# Designing a nanobody against TusB

The target is sulfurtransferase complex subunit TusB from Acinetobacter.

Target sequence: MLISTLFLIQSDYSSASTKLVQLQPLLQCSDSVVLMGDAVLHAQHDALQHVERLYVLDTDAALLTPQLPTHIQVISYAQFADICLAHTRCMSIK

Starting nanobody, numbered sequentially along the chain: QVQLVESGGGLVQAGDSLRLSCAASGLTFDPLIMGWFRQAPGREREFVASIMNGETLYYGTDSVKGRFAISRDNAKNTMYLQMNSLKPEDTAVYYCAALVDVDEDEYWGYWGQGTQVTVSS

Predicted complex (target, then binder):
Amino acid sequence: MLISTLFLIQSDYSSASTKLVQLQPLLQCSDSVVLMGDAVLHAQHDALQHVERLYVLDTDAALLTPQLPTHIQVISYAQFADICLAHTRCMSIK
Amino acid sequence: QVQLVESGGGLVQAGDSLRLSCAASGLTFDPLIMGWFRQAPGREREFVASIMNGETLYYGTDSVKGRFAISRDNAKNTMYLQMNSLKPEDTAVYYCAALVDVDEDEYWGYWGQGTQVTVSS
Repeated sequence: MLISTLFLIQSDYSSASTKLVQLQPLLQCSDSVVLMGDAVLHAQHDALQHVERLYVLDTDAALLTPQLPTHIQVISYAQFADICLAHTRCMSIK
Repeated sequence: QVQLVESGGGLVQAGDSLRLSCAASGLTFDPLIMGWFRQAPGREREFVASIMNGETLYYGTDSVKGRFAISRDNAKNTMYLQMNSLKPEDTAVYYCAALVDVDEDEYWGYWGQGTQVTVSS
């Protein structure tokens, strides 16, 4: 059975960079990442450049316009709930 | 182990009301997300409504907002979907689902087997 993990990056701004670096070697191609809150300000972080499914909630995306990279998908809460339940598990990175 | 069982579906006429129940076993804490999804034949699964952190309610499309109400009875470990003013386009299999904290900062998703709702004109 394939394990797909949705990583919820809920770290504050100052710690998020370290958490993303620590996360990078653990990411599998089936995994996805959601940046939340102030962590969205790391949207262009090098550790995320290989993440195929990178999401930001629409309520957080306002902080990044027009800086939002094109490979990031802005999602609604309804899409977020779908995405959470489409993965085997979710992991909160605080 | 978490198990979710839906009930309350059936055949009704347009304009009727129906209340779906989702009984949860093995769920000792509030899930991060607990909610309802539906899937009509040949269509993708659609988000209907959810309760986040046991408190915040979310509804999917404007077509269900105001007609459907999600609620939960913590004592009975049961979630409800009250569906009023039903329309034929509400015909679908309705699934309950929960995203549950199973370890520190780790959540797993669980789904019920679904209950059929059929609304005739």

All structures here, and every rise or fall in binding, come from computation and have not been checked by experiment.

## The CDR2 and CDR3 contacts

What happens when the binder takes Tyr58Asp in CDR2 and Glu106Ile in CDR3?

Result: Computed binding drops sharply, so the starting design remains the parent, the design on which new swaps are made. In it, Tyr58 rests against target Tyr77, while Glu106 forms a salt bridge with target Arg89 and touches target Met91. The variant cannot be placed reliably, so losing the ring or the charge pair is only a possible cause.

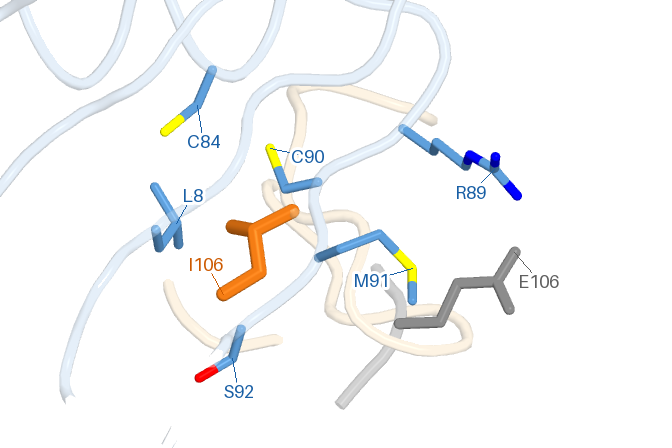
Glu106Ile is overlaid on the parent's pose near target Arg89 and Met91, with the old side chain gray, the new one orange and target residues blue. Dashes in these pictures mark polar contacts in a single prediction; the description keeps to bonds found in a majority of the models.

How does the CDR3 pair Asp105Thr and Gly109Leu fare?

Result: This variant is a far poorer predicted binder. The parent's Asp105 makes a backbone hydrogen bond with target Ser92 and a salt bridge with target Lys94, and Gly109 grazes target Leu85 and Thr88. Threonine removes a charge and leucine adds bulk, but there is no dependable model to show which matters.

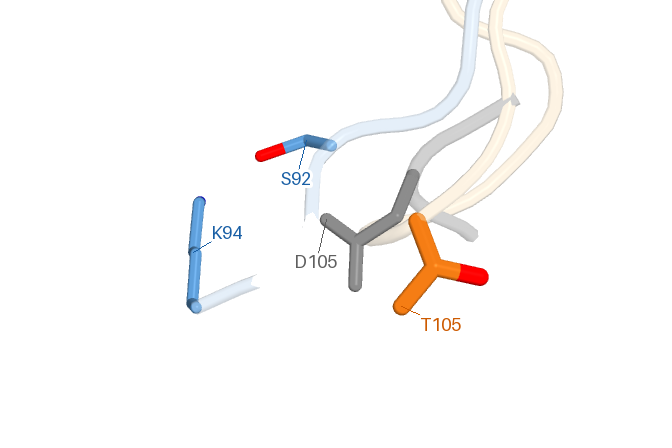
Asp105Thr is shown with target Ser92 and Lys94.

What does Asp105Gly do alone?

Result: It is expected to reduce affinity, and the parent stays. Glycine keeps the backbone bond to target Ser92 but gives up the packing on that residue and the salt bridge to target Lys94, which probably accounts for the cost.

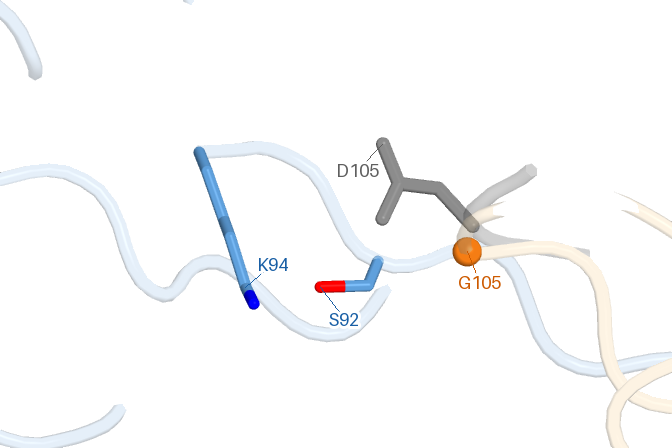
Asp105Gly appears beside target Ser92 and Lys94.

## CDR1 and CDR2 at the target helix

What follows from Leu32Trp in CDR1 together with Met52Phe in CDR2?

Result: Computed binding goes up, and this variant becomes the parent. Leu32 has no stable partner, whereas Trp32 reaches target Leu8 and Phe80. Phe52 keeps methionine's contact with target Tyr77 and adds Phe80 and Ala81 on the same helix. The larger rings plausibly cover this hydrophobic surface more fully, though neither can take sole credit. Elsewhere, binder Trp108 gains contact with target Ile3, and binder Trp111 hydrogen-bonds to the backbone of target Leu85.

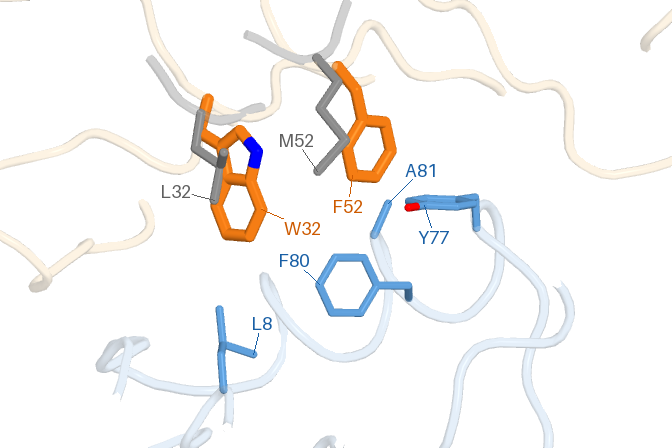
Leu32Trp and Met52Phe are shown with target Leu8, Tyr77, Phe80 and Ala81.

## CDR3 along the target strand

How does the new parent respond to Asp105Gly with Trp108Ser?

Result: The pair is predicted to diminish binding and is dropped. Gly105 again retains only the backbone bond to target Ser92. Trp108 lies against target Ile3, Thr88 and Arg89, while the small, polar serine only brushes Thr88. Both losses may contribute.

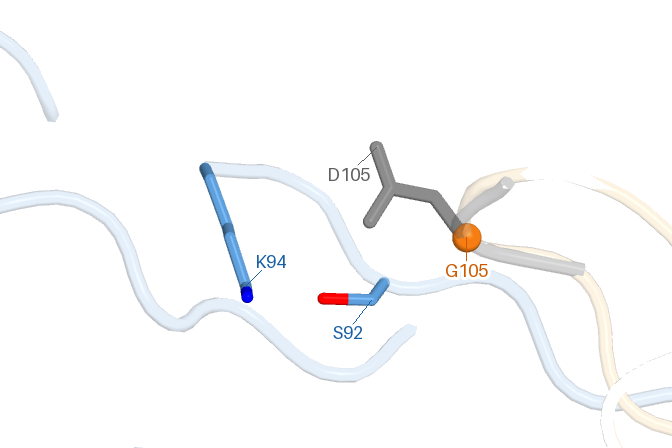
Asp105Gly is drawn next to target Ser92 and Lys94.

What is the effect of Gly109Thr?

Result: The swap is expected to enhance affinity and is carried forward. In this parent, Gly109 already shares a backbone hydrogen bond with target Thr88. Threonine keeps it, packs against target Leu85 and hydrogen-bonds to the backbone of target His87. Its methyl and hydroxyl groups seem suited to a spot offering both nonpolar and polar partners, even though binder Leu99 loses contact with target Leu85.

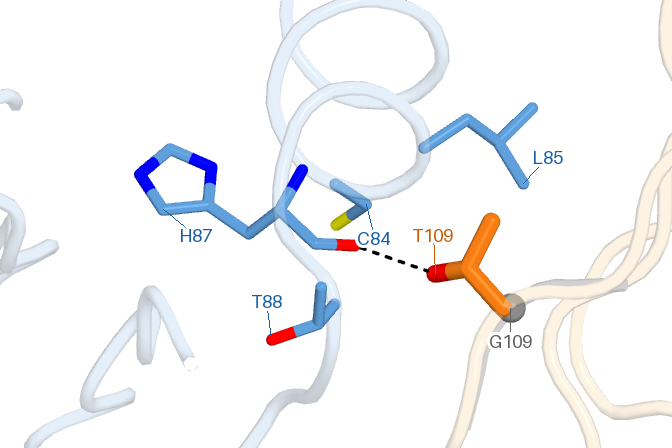
Gly109Thr is shown among target Cys84, Leu85, His87 and Thr88.

What does Glu106Ile do by itself?

Result: Computed binding is essentially unchanged, and the parent keeps glutamate. Isoleucine loses the salt bridge to target Arg89 but still rests on target Met91. The charge pair thus appears dispensable here, which casts suspicion on Tyr58Asp in the first variant, although that has a different parent.

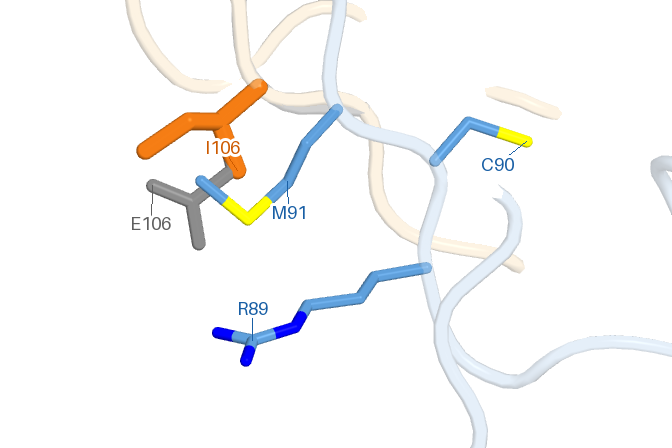
Glu106Ile appears with target Arg89, Cys90 and Met91.

## The CDR2 periphery and the interface tyrosines

Does Thr56Ser in CDR2 change anything?

Result: It is predicted to boost binding and joins the parent. The swap removes a methyl group, but neither residue touches the target consistently, so the contacts do not explain the gain.

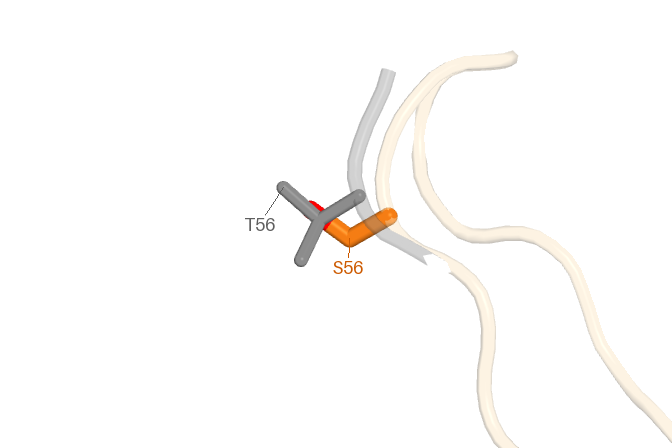
Thr56Ser is shown with no target residue near enough to draw.

What comes of Tyr58Phe in CDR2 and Tyr107Phe in CDR3?

Result: Computed binding goes down, so both tyrosines stay. Phe58 still meets target Tyr77 and Ala78, and Phe107 preserves both the packing and the backbone bond with target Cys90. Each swap removes only a hydroxyl, and the unchanged contacts leave the decline unexplained.

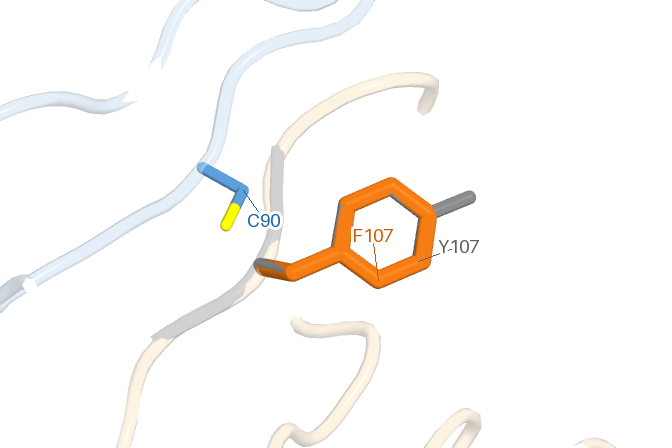
Tyr107Phe is drawn beside target Cys90.

## Around target Cys84 and Cys90

How do Ile33Leu in CDR1 and Leu99Ala in CDR3 fare together?

Result: They are expected to reduce affinity greatly and are not kept. In the parent, Ile33 touches target Cys84, and Leu99 spans target Cys84 and Cys90. Alanine could leave a hollow there, and leucine's different branching could alter the fit, but the variant has no reliable pose to confirm either.

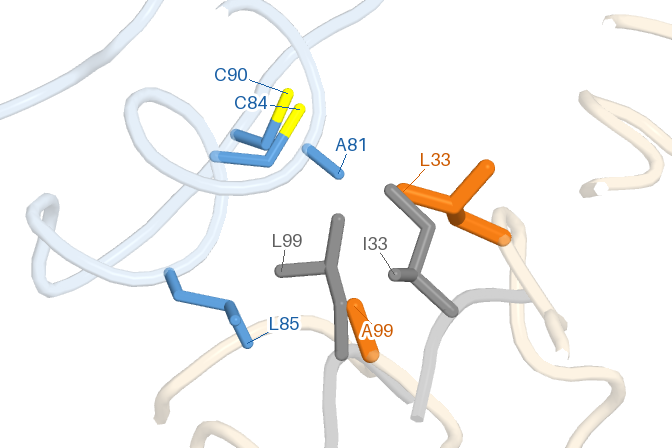
Ile33Leu and Leu99Ala are shown with target Ala81, Cys84, Leu85 and Cys90.

What if Leu99Ala is paired with Glu106Ile?

Result: Computed binding falls steeply, and the parent stands. Again the model cannot settle how the variant sits. Because Glu106Ile alone is roughly neutral in a very similar parent, the likelier cause is shortening Leu99, which would forfeit hydrophobic packing on target Cys84 and Cys90.

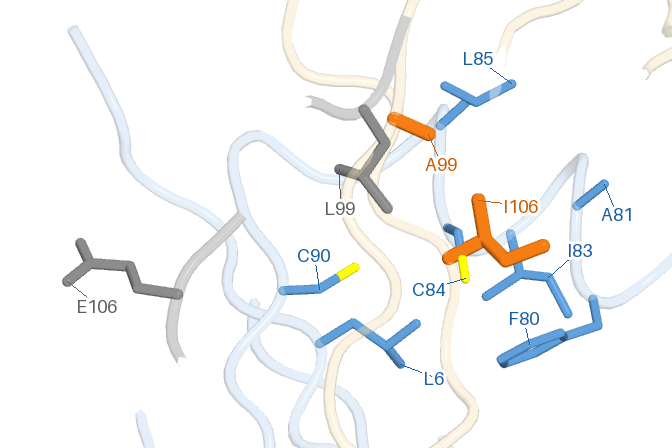
The Leu99Ala and Glu106Ile variant is overlaid on the parent's pose near target Phe80, Cys84, Leu85 and Cys90.

## The CDR3 strand and CDR2 flank

What do Asp105Pro and Tyr107Trp do in CDR3?

Result: They make a much poorer predicted binder and are discarded. The backbone bonds to target Ser92 and Cys90 survive, and Trp107 even adds contact with Ser92, but Pro105 loses the packing and salt bridge with target Lys94. Proline's rigidity or tryptophan's bulk may strain the pairing, since the contacts alone hardly explain so large a drop.

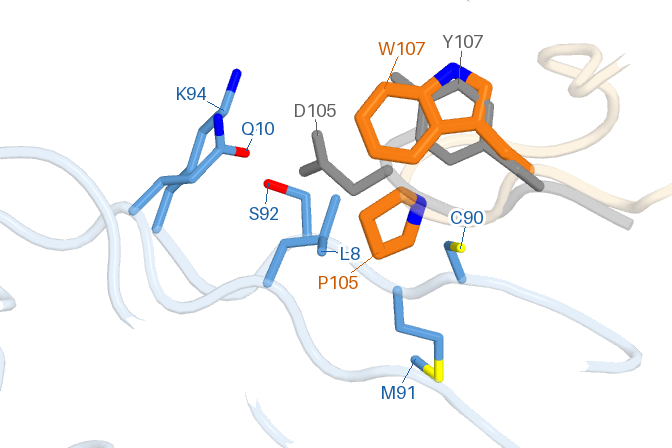
Asp105Pro and Tyr107Trp appear with target Cys90, Met91, Ser92 and Lys94.

How does Gly54Asp in CDR2 combine with Asp105Gly?

Result: The variant is a better predicted binder and becomes the parent. Position 54 has no lasting target contact before or after. Gly105 keeps its backbone bond to target Ser92 while shedding aspartate's packing and salt bridge, and binder Ala97 loses contact with target Leu85. None of this explains the gain. Asp105Gly alone lowers computed binding in the starting design, so Asp54 or the changed background may matter, but no variant separates them.

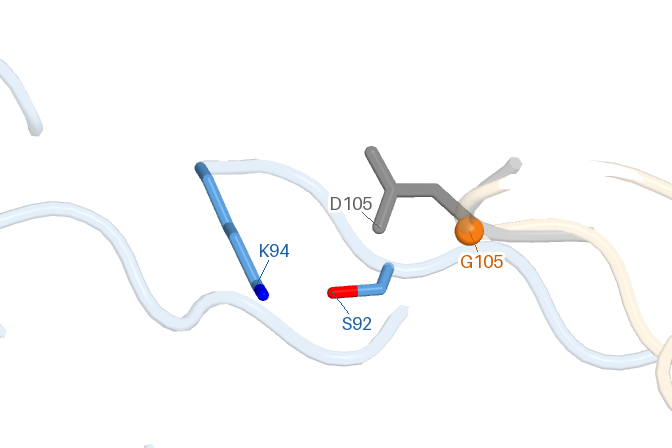
Asp105Gly is shown alongside target Ser92 and Lys94.

What happens with Tyr59Asp in CDR2 plus Glu106Ile?

Result: The swaps are predicted to diminish binding, and neither is retained. Asp59 packs against target Ala78, which tyrosine only skims, but neighbouring binder Tyr58 loses target Tyr77 and Ala78. Glu106 now rests only on target Met91, and isoleucine merely grazes it and target Cys90. Binder Phe37 also loses target Asp82, while binder Leu99 gains target Cys84. A net loss of packing may be responsible.

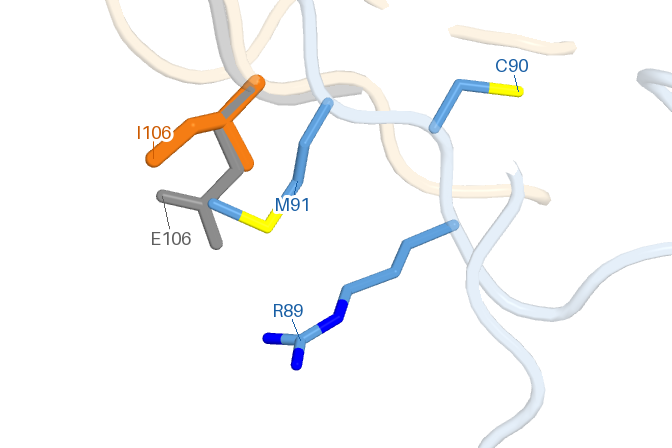
Glu106Ile is drawn with target Arg89, Cys90 and Met91.

## The hydrophobic face of the target helix

How does this parent take Ile33Leu with Leu99Ala?

Result: Computed binding goes far down, and the parent is unchanged. Here Ile33 lies against target Cys84 and Leu85, and Leu99 against target Cys90. The variant's placement is uncertain, but the repeated outcome suggests that this patch depends on side-chain size or shape.

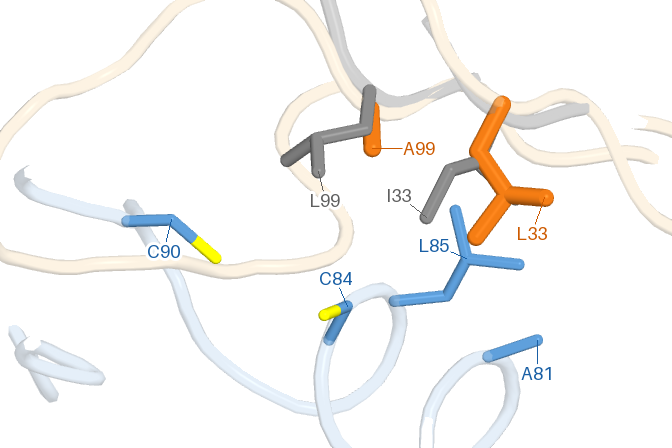
Ile33Leu and Leu99Ala are overlaid on the parent's pose beside target Ala81, Cys84, Leu85 and Cys90.

What does Phe52Ile do in CDR2?

Result: It is expected to reduce affinity, so phenylalanine stays. The ring covers target Phe80 and Ala81, whereas isoleucine reaches only target Tyr77. Binder Phe47 also loses target Ala78, although binder Leu99 gains target Cys84. A broad, flat ring seems to fit this surface better than a smaller branched chain.

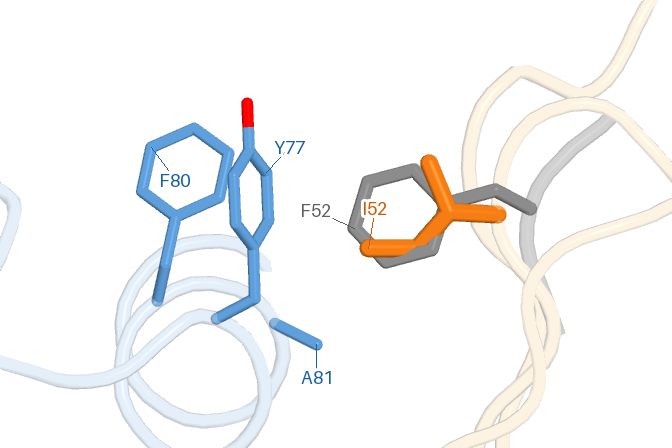
Phe52Ile is shown with target Tyr77, Phe80 and Ala81.

Does Ala98Val in CDR3 make a difference?

Result: Computed binding holds about level, and the parent keeps alanine. Both residues only brush target Leu85, so the extra methyl groups apparently add little to the interface.

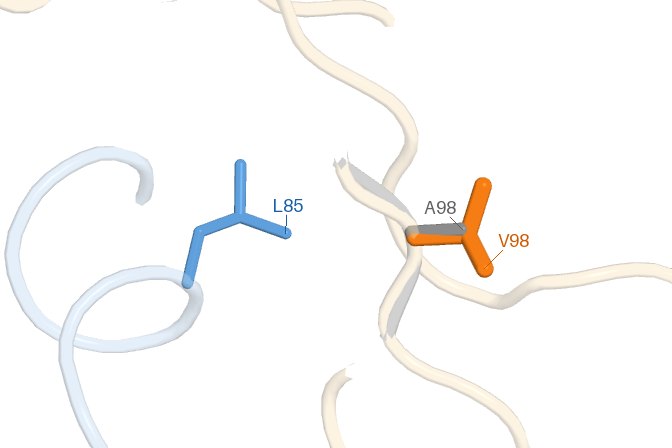
Ala98Val appears beside target Leu85.

## What TusB wants from a binder

The best design carries Leu32Trp, Met52Phe, Gly54Asp, Thr56Ser, Asp105Gly and Gly109Thr. It is a far better predicted binder than the start, with a confidently modelled interface.

Final sequence: QVQLVESGGGLVQAGDSLRLSCAASGLTFDPWIMGWFRQAPGREREFVASIFNDESLYYGTDSVKGRFAISRDNAKNTMYLQMNSLKPEDTAVYYCAALVDVDEGEYWTYWGQGTQVTVSS

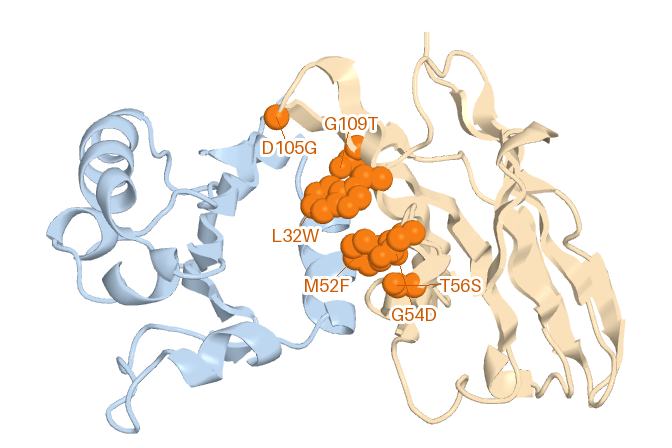
The whole final complex shows the target in pale blue and the binder in pale orange, with side chains that differ from the start as orange spheres.

The predictions favor hydrophobic cover along the target helix from Tyr77 to Leu85. The binder supplies it with aromatic rings at 32, 52 and 58, framework Phe37 and Phe47, and aliphatic Ile33, while Leu99 reaches target Cys90 nearby.

They also favor backbone pairing of binder positions 105, 107 and 109 with target Ser92, Cys90 and Thr88. Threonine at 109 adds packing and a hydrogen bond, and Trp108 supplies a broad contact. Salt bridges from 105 and 106 appear optional in some backgrounds, and Asp54 and Ser56 are retained without an explanation from contacts.

The predictions argue against shrinking Leu99 or replacing the ring at 52 with isoleucine. Less certainly, because these swaps come only in pairs, they disfavor replacing Tyr58, Tyr59, Tyr107 or Trp108, or placing leucine at 33 or 109, or proline or threonine at 105.